Q: Which surface does this minibinder cover on its target, a pentapeptide repeat-containing protein from Nostocaceae?

Target: MSQHLSSKELGELFFEIDSQPSLKLSELAKTAGLSLAEDYIGADLSDEDLSEDNLSNANFTGANLSNAKLHKTNLSGAILNNADLRNANLSDSNLSDTDLSNANLSGANLFHANLNNSNLKNANLRLR

Starting binder: SKEEEIEETRERLKKEAELLLKILRNNAERGNPLYSKEEIEEIKKYFDKNIDQKIEELKKKLEQ

A model of the two together, with the target as the first chain:
């Protein structure tokens, strides 16, 4: 079990003003000691900008990703079972080998998304 | 402009902090959270303070 930061140590983390690009969810989660396998389950990430992040193999079961920006995001192998992806921008994303079963993708932008080997059983794809 | 750069930087830092707080709060809803809800509010206060300090540093840099 890796050591995580105390509340004080994490609270004193400085976000760099010269950082480019901005810190991604995957980097913030790793710094806080959070797990891709557990800590996105059911999360409300609606309207968030998760573009160009590496979220491969993350577990987003039941997460709210409606209206999220996921442009060019690596989601290969992710679990998105029952996720809400309504109106999400998934253009140019890697969704290969994902579990999208029962996900709501209505209105989602999937232009140039890679869906090879994804599970879309019962997914809602209306109004793409 | 210098004012636009300051505001854009503040908004970026706030968004990064809010995203981290959002996932910490999600973790706090589980049965064995890494941080208590009280600890998360302390973390938020430190983030707010550190962002203000960074913005003051940026203002001084741009005035030179």
């Amino acid at each position: 079990m890796s050591q995580h930061l105390s509340s004080k140590e994490l609270g004193e983390l400085f976000f760099e003003i010269d950082s480019q690009p901005s810190l991604k969810l995957s980097e913030l989660a790793k710094t806080a000691g959070l797990s891709l396998a557990e800590d996105y389950i059911g999360a409300d990430l609606s309207d968030e900008d998760l573009s160009e992040d590496n979220l491969s193999n993350a577990n987003f079961t039941g997460a709210n990703l409606s209206n999220a920006k996921l442009h060019k995001t690596n989601l290969s192998g992710a679990i998105l079972n029952n996720a809400d992806l309504r109106n999400a921008n998934l253009s140019d994303s890697n969704l290969s080998d994902t579990d999208l079963s029962n996900a709501n993708l209505s209105g989602a932008n999937l232009f140039h998304a890679n869906l090879n080997n994804s599970n879309l059983k019962n997914a809602n794809l209306r109004l793409r | 402009s210098k004012e636009e750069e300051i505001e854009e930087t503040r908004e970026r830092l706030k968004k990064e902090a809010e995203l981290l707080l959002k996932i910490l709060r999600n973790n706090a809803e589980r049965g064995n959270p890494l941080y208590s809800k009280e600890e998360i509010e302390e973390i938020k206060k430190y983030f707010d303070k550190n962002i203000d300090q960074k913005i003051e540093e940026l203002k001084k840099k741009l005035e030179q």

A: The binder's two helices and connecting loop cover a hydrophobic patch, including target Phe15, Leu28 and Leu34, and a partly acidic stretch from target Glu38 to Glu48. All structures and outcomes here come from computer prediction, not measurement. Each variant edits the parent, the best binder so far.

Q: Is p.Arg12Lys a good or bad idea for binding?

A: Bad; predicted binding drops. Arg12, in the first helix, hydrogen-bonds to the target's Ile17 backbone and touches its Ser22. The variant cannot be placed reliably, perhaps because lysine keeps the charge but has less reach.

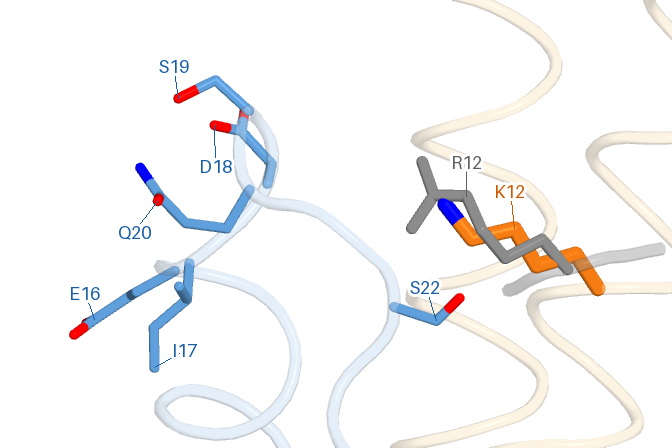
Binder edit p.Arg12Lys near target Ile17 and Ser22, with the old side chain gray, the new orange and target residues blue. These views use one predicted model apiece and draw its polar contacts as dashes; the description keeps to bonds found in a majority of the models.

Q: Does p.Lys22Asp compromise binding?

A: Yes, severely, by prediction. Lys22, in the first helix, forms a salt bridge with target Glu48. Aspartate probably repels this acidic region, and no dependable arrangement emerges.

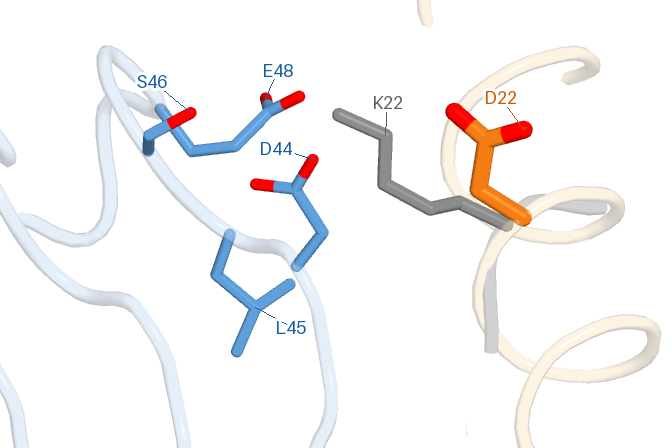
Edit p.Lys22Asp near target Asp44 and Glu48.

Q: Which way do p.Leu24Tyr, p.Asn32His and p.Asn50Ser together shift affinity?

A: Upward, as modelled, making this the parent. In the first helix, the larger Tyr24 keeps leucine's contact with target Leu34 and adds target Leu10. In the second, Ser50 trades a hydrogen bond to the target's Gly11 backbone for contact with its Phe15. Loop position 32 stays unengaged, while Lys22 swaps its salt bridge for a bond to the target's Asp44 backbone. No single edit can take the credit.

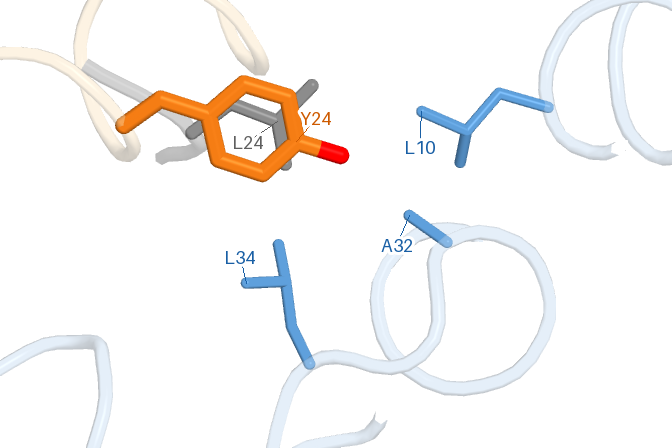
Edit p.Leu24Tyr with target Leu10, Ala32 and Leu34.

Q: True or false: with p.Ile23Gln, the binder falls short of the parent.

A: True; predicted binding is far weaker. Ile23, in the first helix, rests against target Leu34 and Tyr40. A polar amide probably suits that greasy site poorly, and the variant's placement is uncertain.

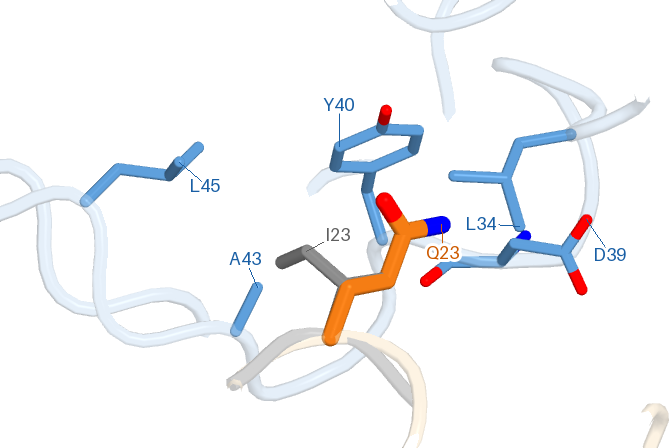
Edit p.Ile23Gln, overlaid on the parent's pose, with target Leu34 and Tyr40.

Q: Are p.Arg12Pro, p.Tyr35Phe and p.Phe47Leu a good idea?

A: No; computed affinity plunges. Pro12 loses target Pro21 and Ser22 and may distort its helix. In the loop, Phe35 lacks tyrosine's hydroxyl and its bond to the target's Leu5 backbone. In the second helix, the smaller Leu47 keeps target Phe14 but loses Leu10 and Phe15. Any of these could contribute.

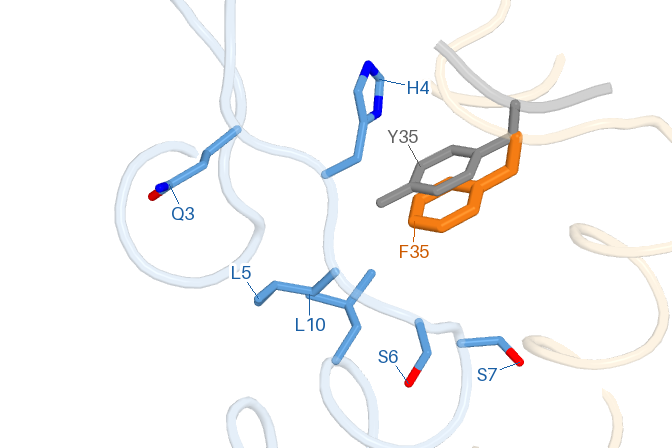
Edit p.Tyr35Phe with target His4, Leu5 and Leu10.

Q: Do p.Asn27Tyr, p.Glu39Ala and p.Phe47Gln compromise binding?

A: Yes, heavily, in a prediction that yields no trustworthy arrangement. Asn27 hydrogen-bonds to the target's Asp39 backbone, Glu39 only grazes target His4, and Phe47 covers target Leu10, Phe14 and Phe15. Crowding at 27 or polarity at 47 could be responsible.

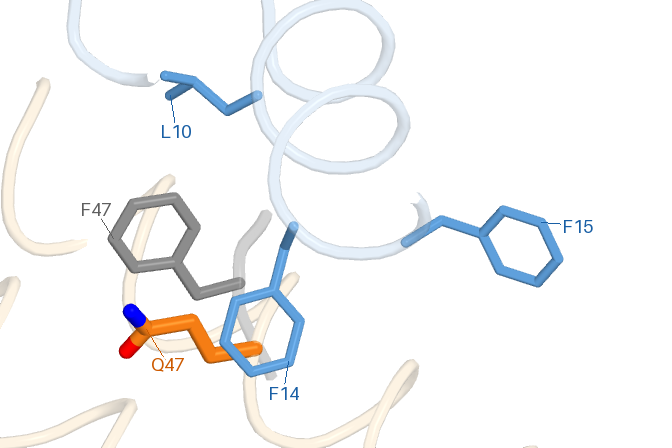
Edit p.Phe47Gln with target Leu10, Phe14 and Phe15.

Q: Predict how p.Asn26His shifts affinity.

A: Upward; affinity likely rises, and this becomes the parent. Asn26, in the first helix, hydrogen-bonds to the target's Ile41 backbone. Histidine keeps that bond, adds one to the target's Ala43 backbone and lies against its Gly42 and Ala43. A flat, polar ring seems to suit this exposed backbone.

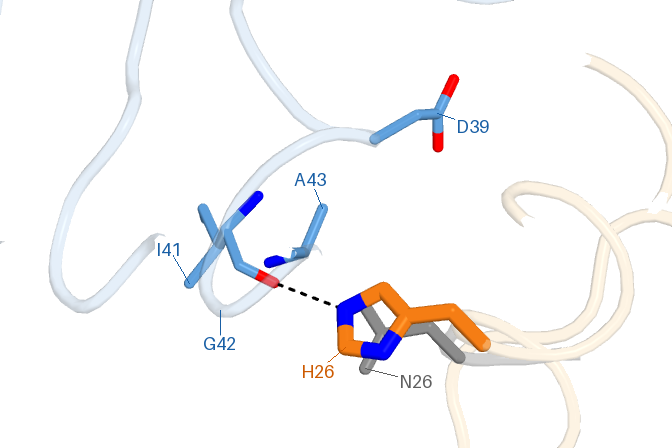
Edit p.Asn26His with target Ile41, Gly42 and Ala43.

Q: True or false: p.Thr9Glu, p.Ala17Gln and p.Tyr24Met leave binding below the parent's.

A: True, far below in the model, with no reliable placement. Thr9 and Ala17, in the first helix, merely brush target Ile17 and Phe15. Tyr24 here touches target Leu34 and bonds to the target's Ala32 backbone, a bond methionine's side chain cannot supply. That is a plausible cause, though not isolated.

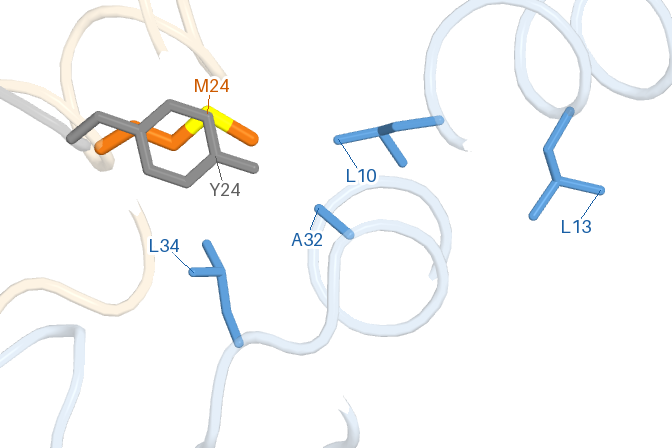
Edit p.Tyr24Met with target Ala32 and Leu34.

Q: Good idea or bad: p.Leu19Ile, p.Tyr24Leu and p.His26Asn?

A: Bad; predicted binding drops sharply. Ile19 keeps target Glu48 and adds Leu25. But Leu24 loses the bond to target Ala32 and scarcely reaches target Leu34, while Asn26 loses the bond to target Ala43. These reversions probably outweigh the added contact.

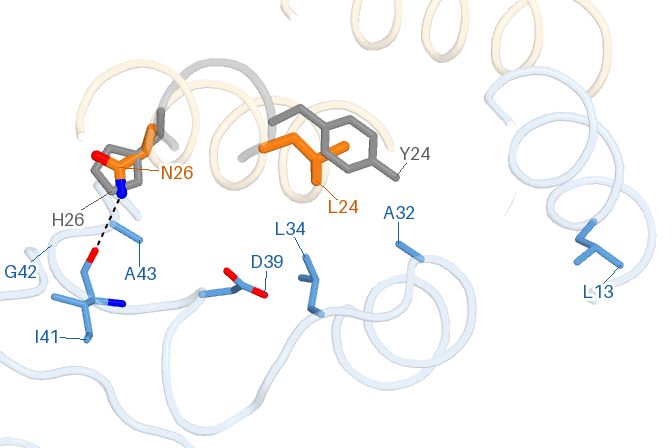
Edits p.His26Asn and p.Tyr24Leu with target Ala32, Leu34, Ile41 and Ala43.

Q: Do p.Ala17Val, p.Glu57Leu and p.Leu58Lys compromise binding?

A: No, predicted binding roughly matches the parent, which stays. Ala17 only skims target Phe15, as Glu57 and Leu58 in the second helix do target Ile17. Their replacements make no lasting contact, so little seems to be at stake.

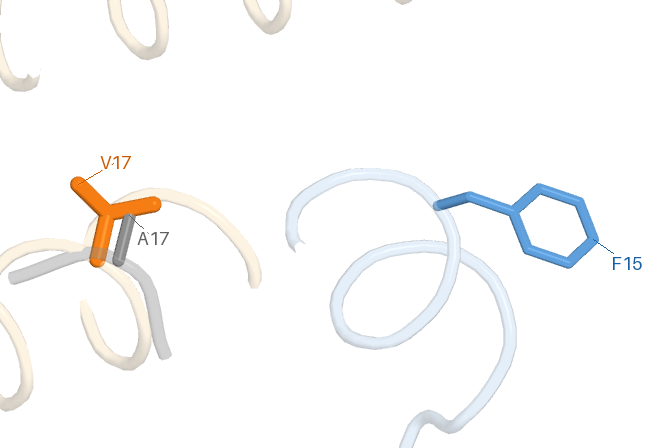
Edit p.Ala17Val with target Phe15.

Q: Which way do p.Ala17Pro, p.Ile23Glu and p.Glu39Val move affinity?

A: Steeply downward, by prediction, leaving the pose unresolved. Ala17 and Glu39 contribute little contact, but proline may kink the first helix, and Glu23 would put a charge against target Leu34 and Tyr40.

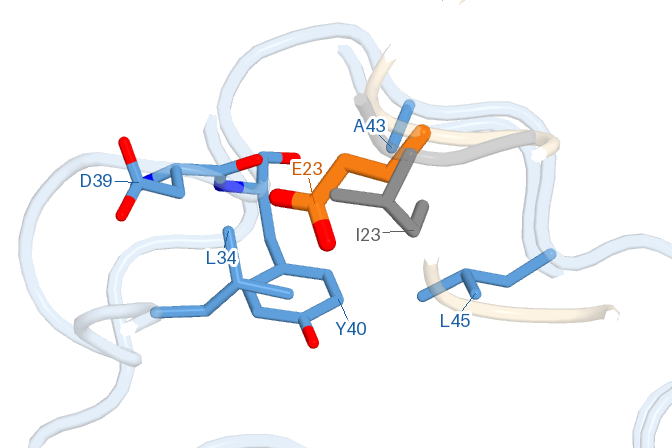
Edit p.Ile23Glu, overlaid on the parent's pose, with target Leu34 and Tyr40.

Q: True or false: with p.Leu34Phe, the binder binds less well than the parent.

A: True, much less well in the model. The binder's loop Leu34 lightly brushes target Ala32, Gly33 and Leu34. Phenylalanine meets target Ser2, His4 and Gly33 and gains a backbone hydrogen bond to His4. These fuller contacts do not explain the drop.

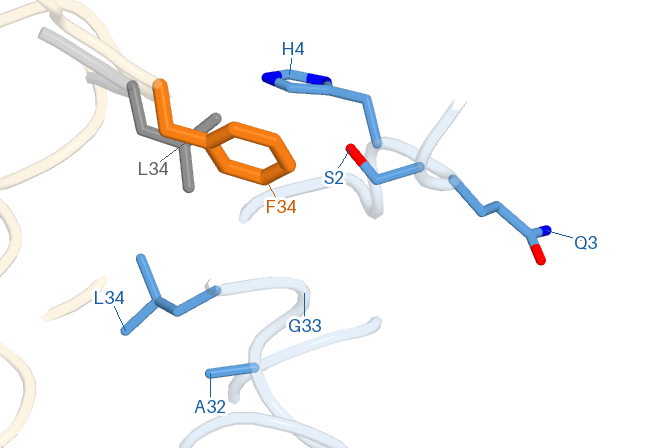
Edit p.Leu34Phe with target Ser2, His4 and Gly33.

Q: Are p.Leu13Met, p.Leu20Ile and p.Tyr46Glu a good idea?

A: Yes; predicted affinity rises, and all carry forward into the parent. In the first helix, Met13 contacts target Phe14 instead of Phe15, and Ile20 adds Phe14 while keeping target Leu28 and Ala32. In the second, Glu46 meets target Ser7 and Lys8, where tyrosine had no stable contact. Better hydrophobic fit and an acid near lysine may both help.

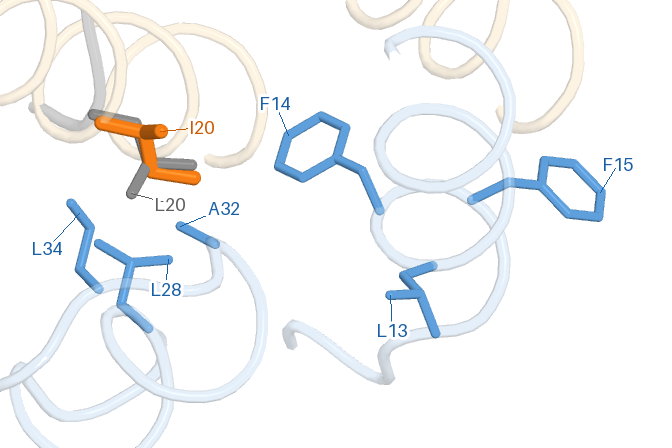
Edit p.Leu20Ile with target Phe14, Leu28 and Ala32.

Q: Do p.Glu7Lys, p.Ile23Gln and p.Ala28Leu compromise binding?

A: Yes, greatly, as computed, and the placement is doubtful. Glu7 and Ala28 do not engage the target. Suspicion falls on Gln23, which removes the hydrophobic partner of target Leu34 and Tyr40 and was damaging alone.

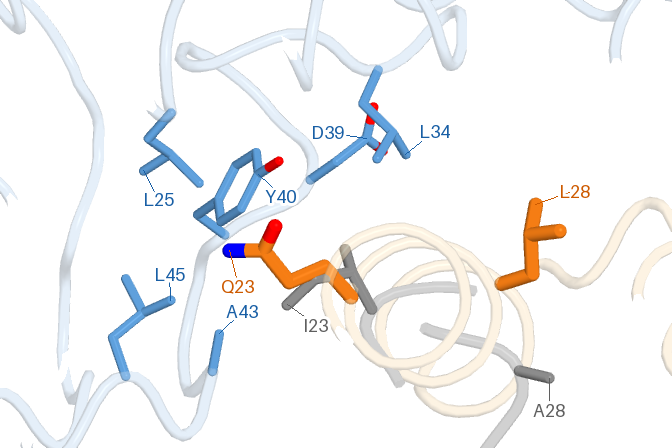
Edits p.Ile23Gln and p.Ala28Leu, overlaid on the parent's pose, with target Leu34 and Tyr40.

Q: Predict the direction for p.Tyr24Leu alone.

A: Downward; affinity likely drops a long way. Leucine loses the bond to the target's Ala32 backbone and most contact with its Leu34, and binder Ile20 also loses target Ala32. Hydrophobicity alone seems insufficient without tyrosine's reach and hydroxyl.

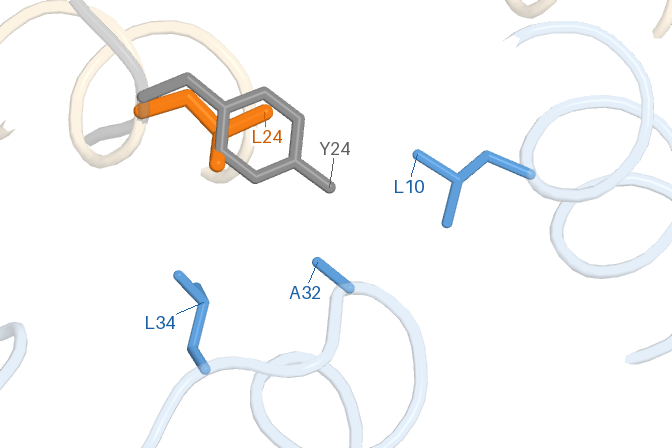
Edit p.Tyr24Leu with target Leu10, Ala32 and Leu34.

Q: True or false: p.Arg30Gln leaves binding weaker than the parent's.

A: True, by prediction. Arg30, late in the first helix, hydrogen-bonds to the target's Glu38 backbone, whereas glutamine holds no contact. Length and positive charge probably both suit this acidic loop.

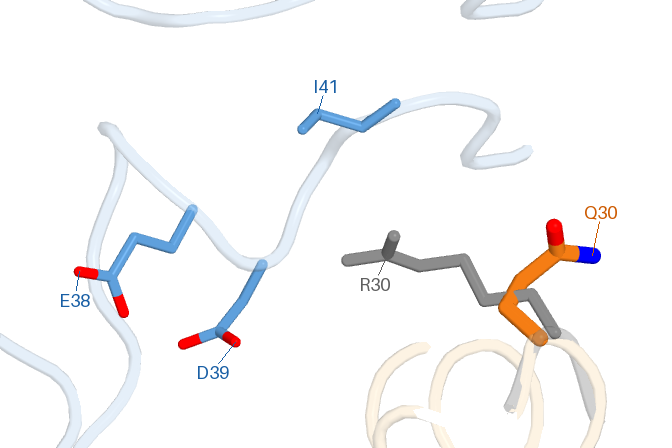
Edit p.Arg30Gln with target Glu38 and Asp39.

Q: Is p.Glu7Lys alone good or bad?

A: Neither, really. Predicted binding holds steady, and the parent stays. Neither side chain, early in the first helix, engages the target, which probably explains why reversing the charge is tolerated.

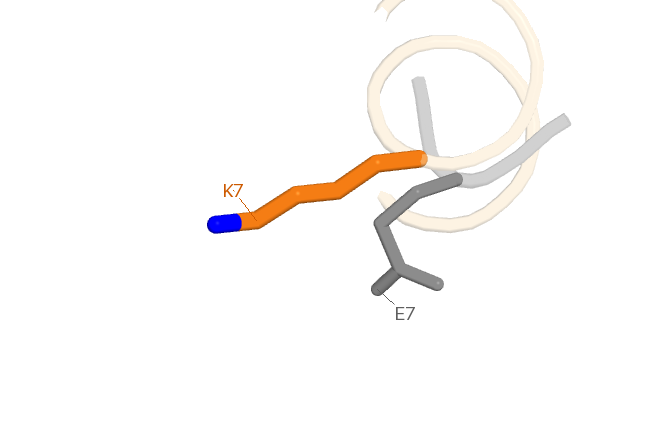
Edit p.Glu7Lys, with no target residue close enough to draw.

Q: Which design comes out best?

A: The one carrying p.Leu13Met, p.Leu20Ile, p.Leu24Tyr, p.Asn26His, p.Asn32His, p.Tyr46Glu and p.Asn50Ser. It is confidently placed and predicted to bind far better than the start.

Final binder: SKEEEIEETRERMKKEAELILKIYRHNAERGHPLYSKEEIEEIKKEFDKSIDQKIEELKKKLEQ

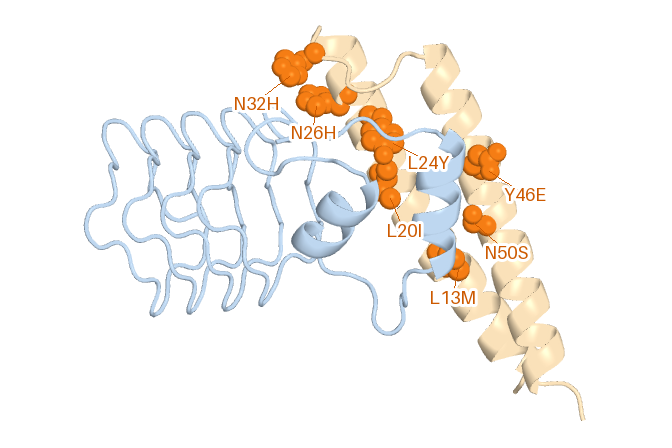
The final complex, with the target pale blue, the binder pale orange and side chains that differ from the start as orange spheres.

Q: What does this target want from a binder?

A: The predictions favor a hydrophobic center with hydrogen bonds to target backbone around it. Binder Ile23 belongs against target Leu34 and Tyr40. Tyr24 should reach target Ala32, and His26 target Ile41 and Ala43. Arginine is preferred at binder positions 12 and 30, and lysine over aspartate at 22. Grouped edits give weaker support for Met13, Ile20 and Phe47 around target Phe14, Glu46 near target Lys8, and Asn27 and Tyr35 as backbone partners.

The predictions disfavor polar residues at binder position 23, leucine at 24, phenylalanine at 34 and, less certainly, proline in the first helix. Binder positions 7, 57 and 58 appear to tolerate change.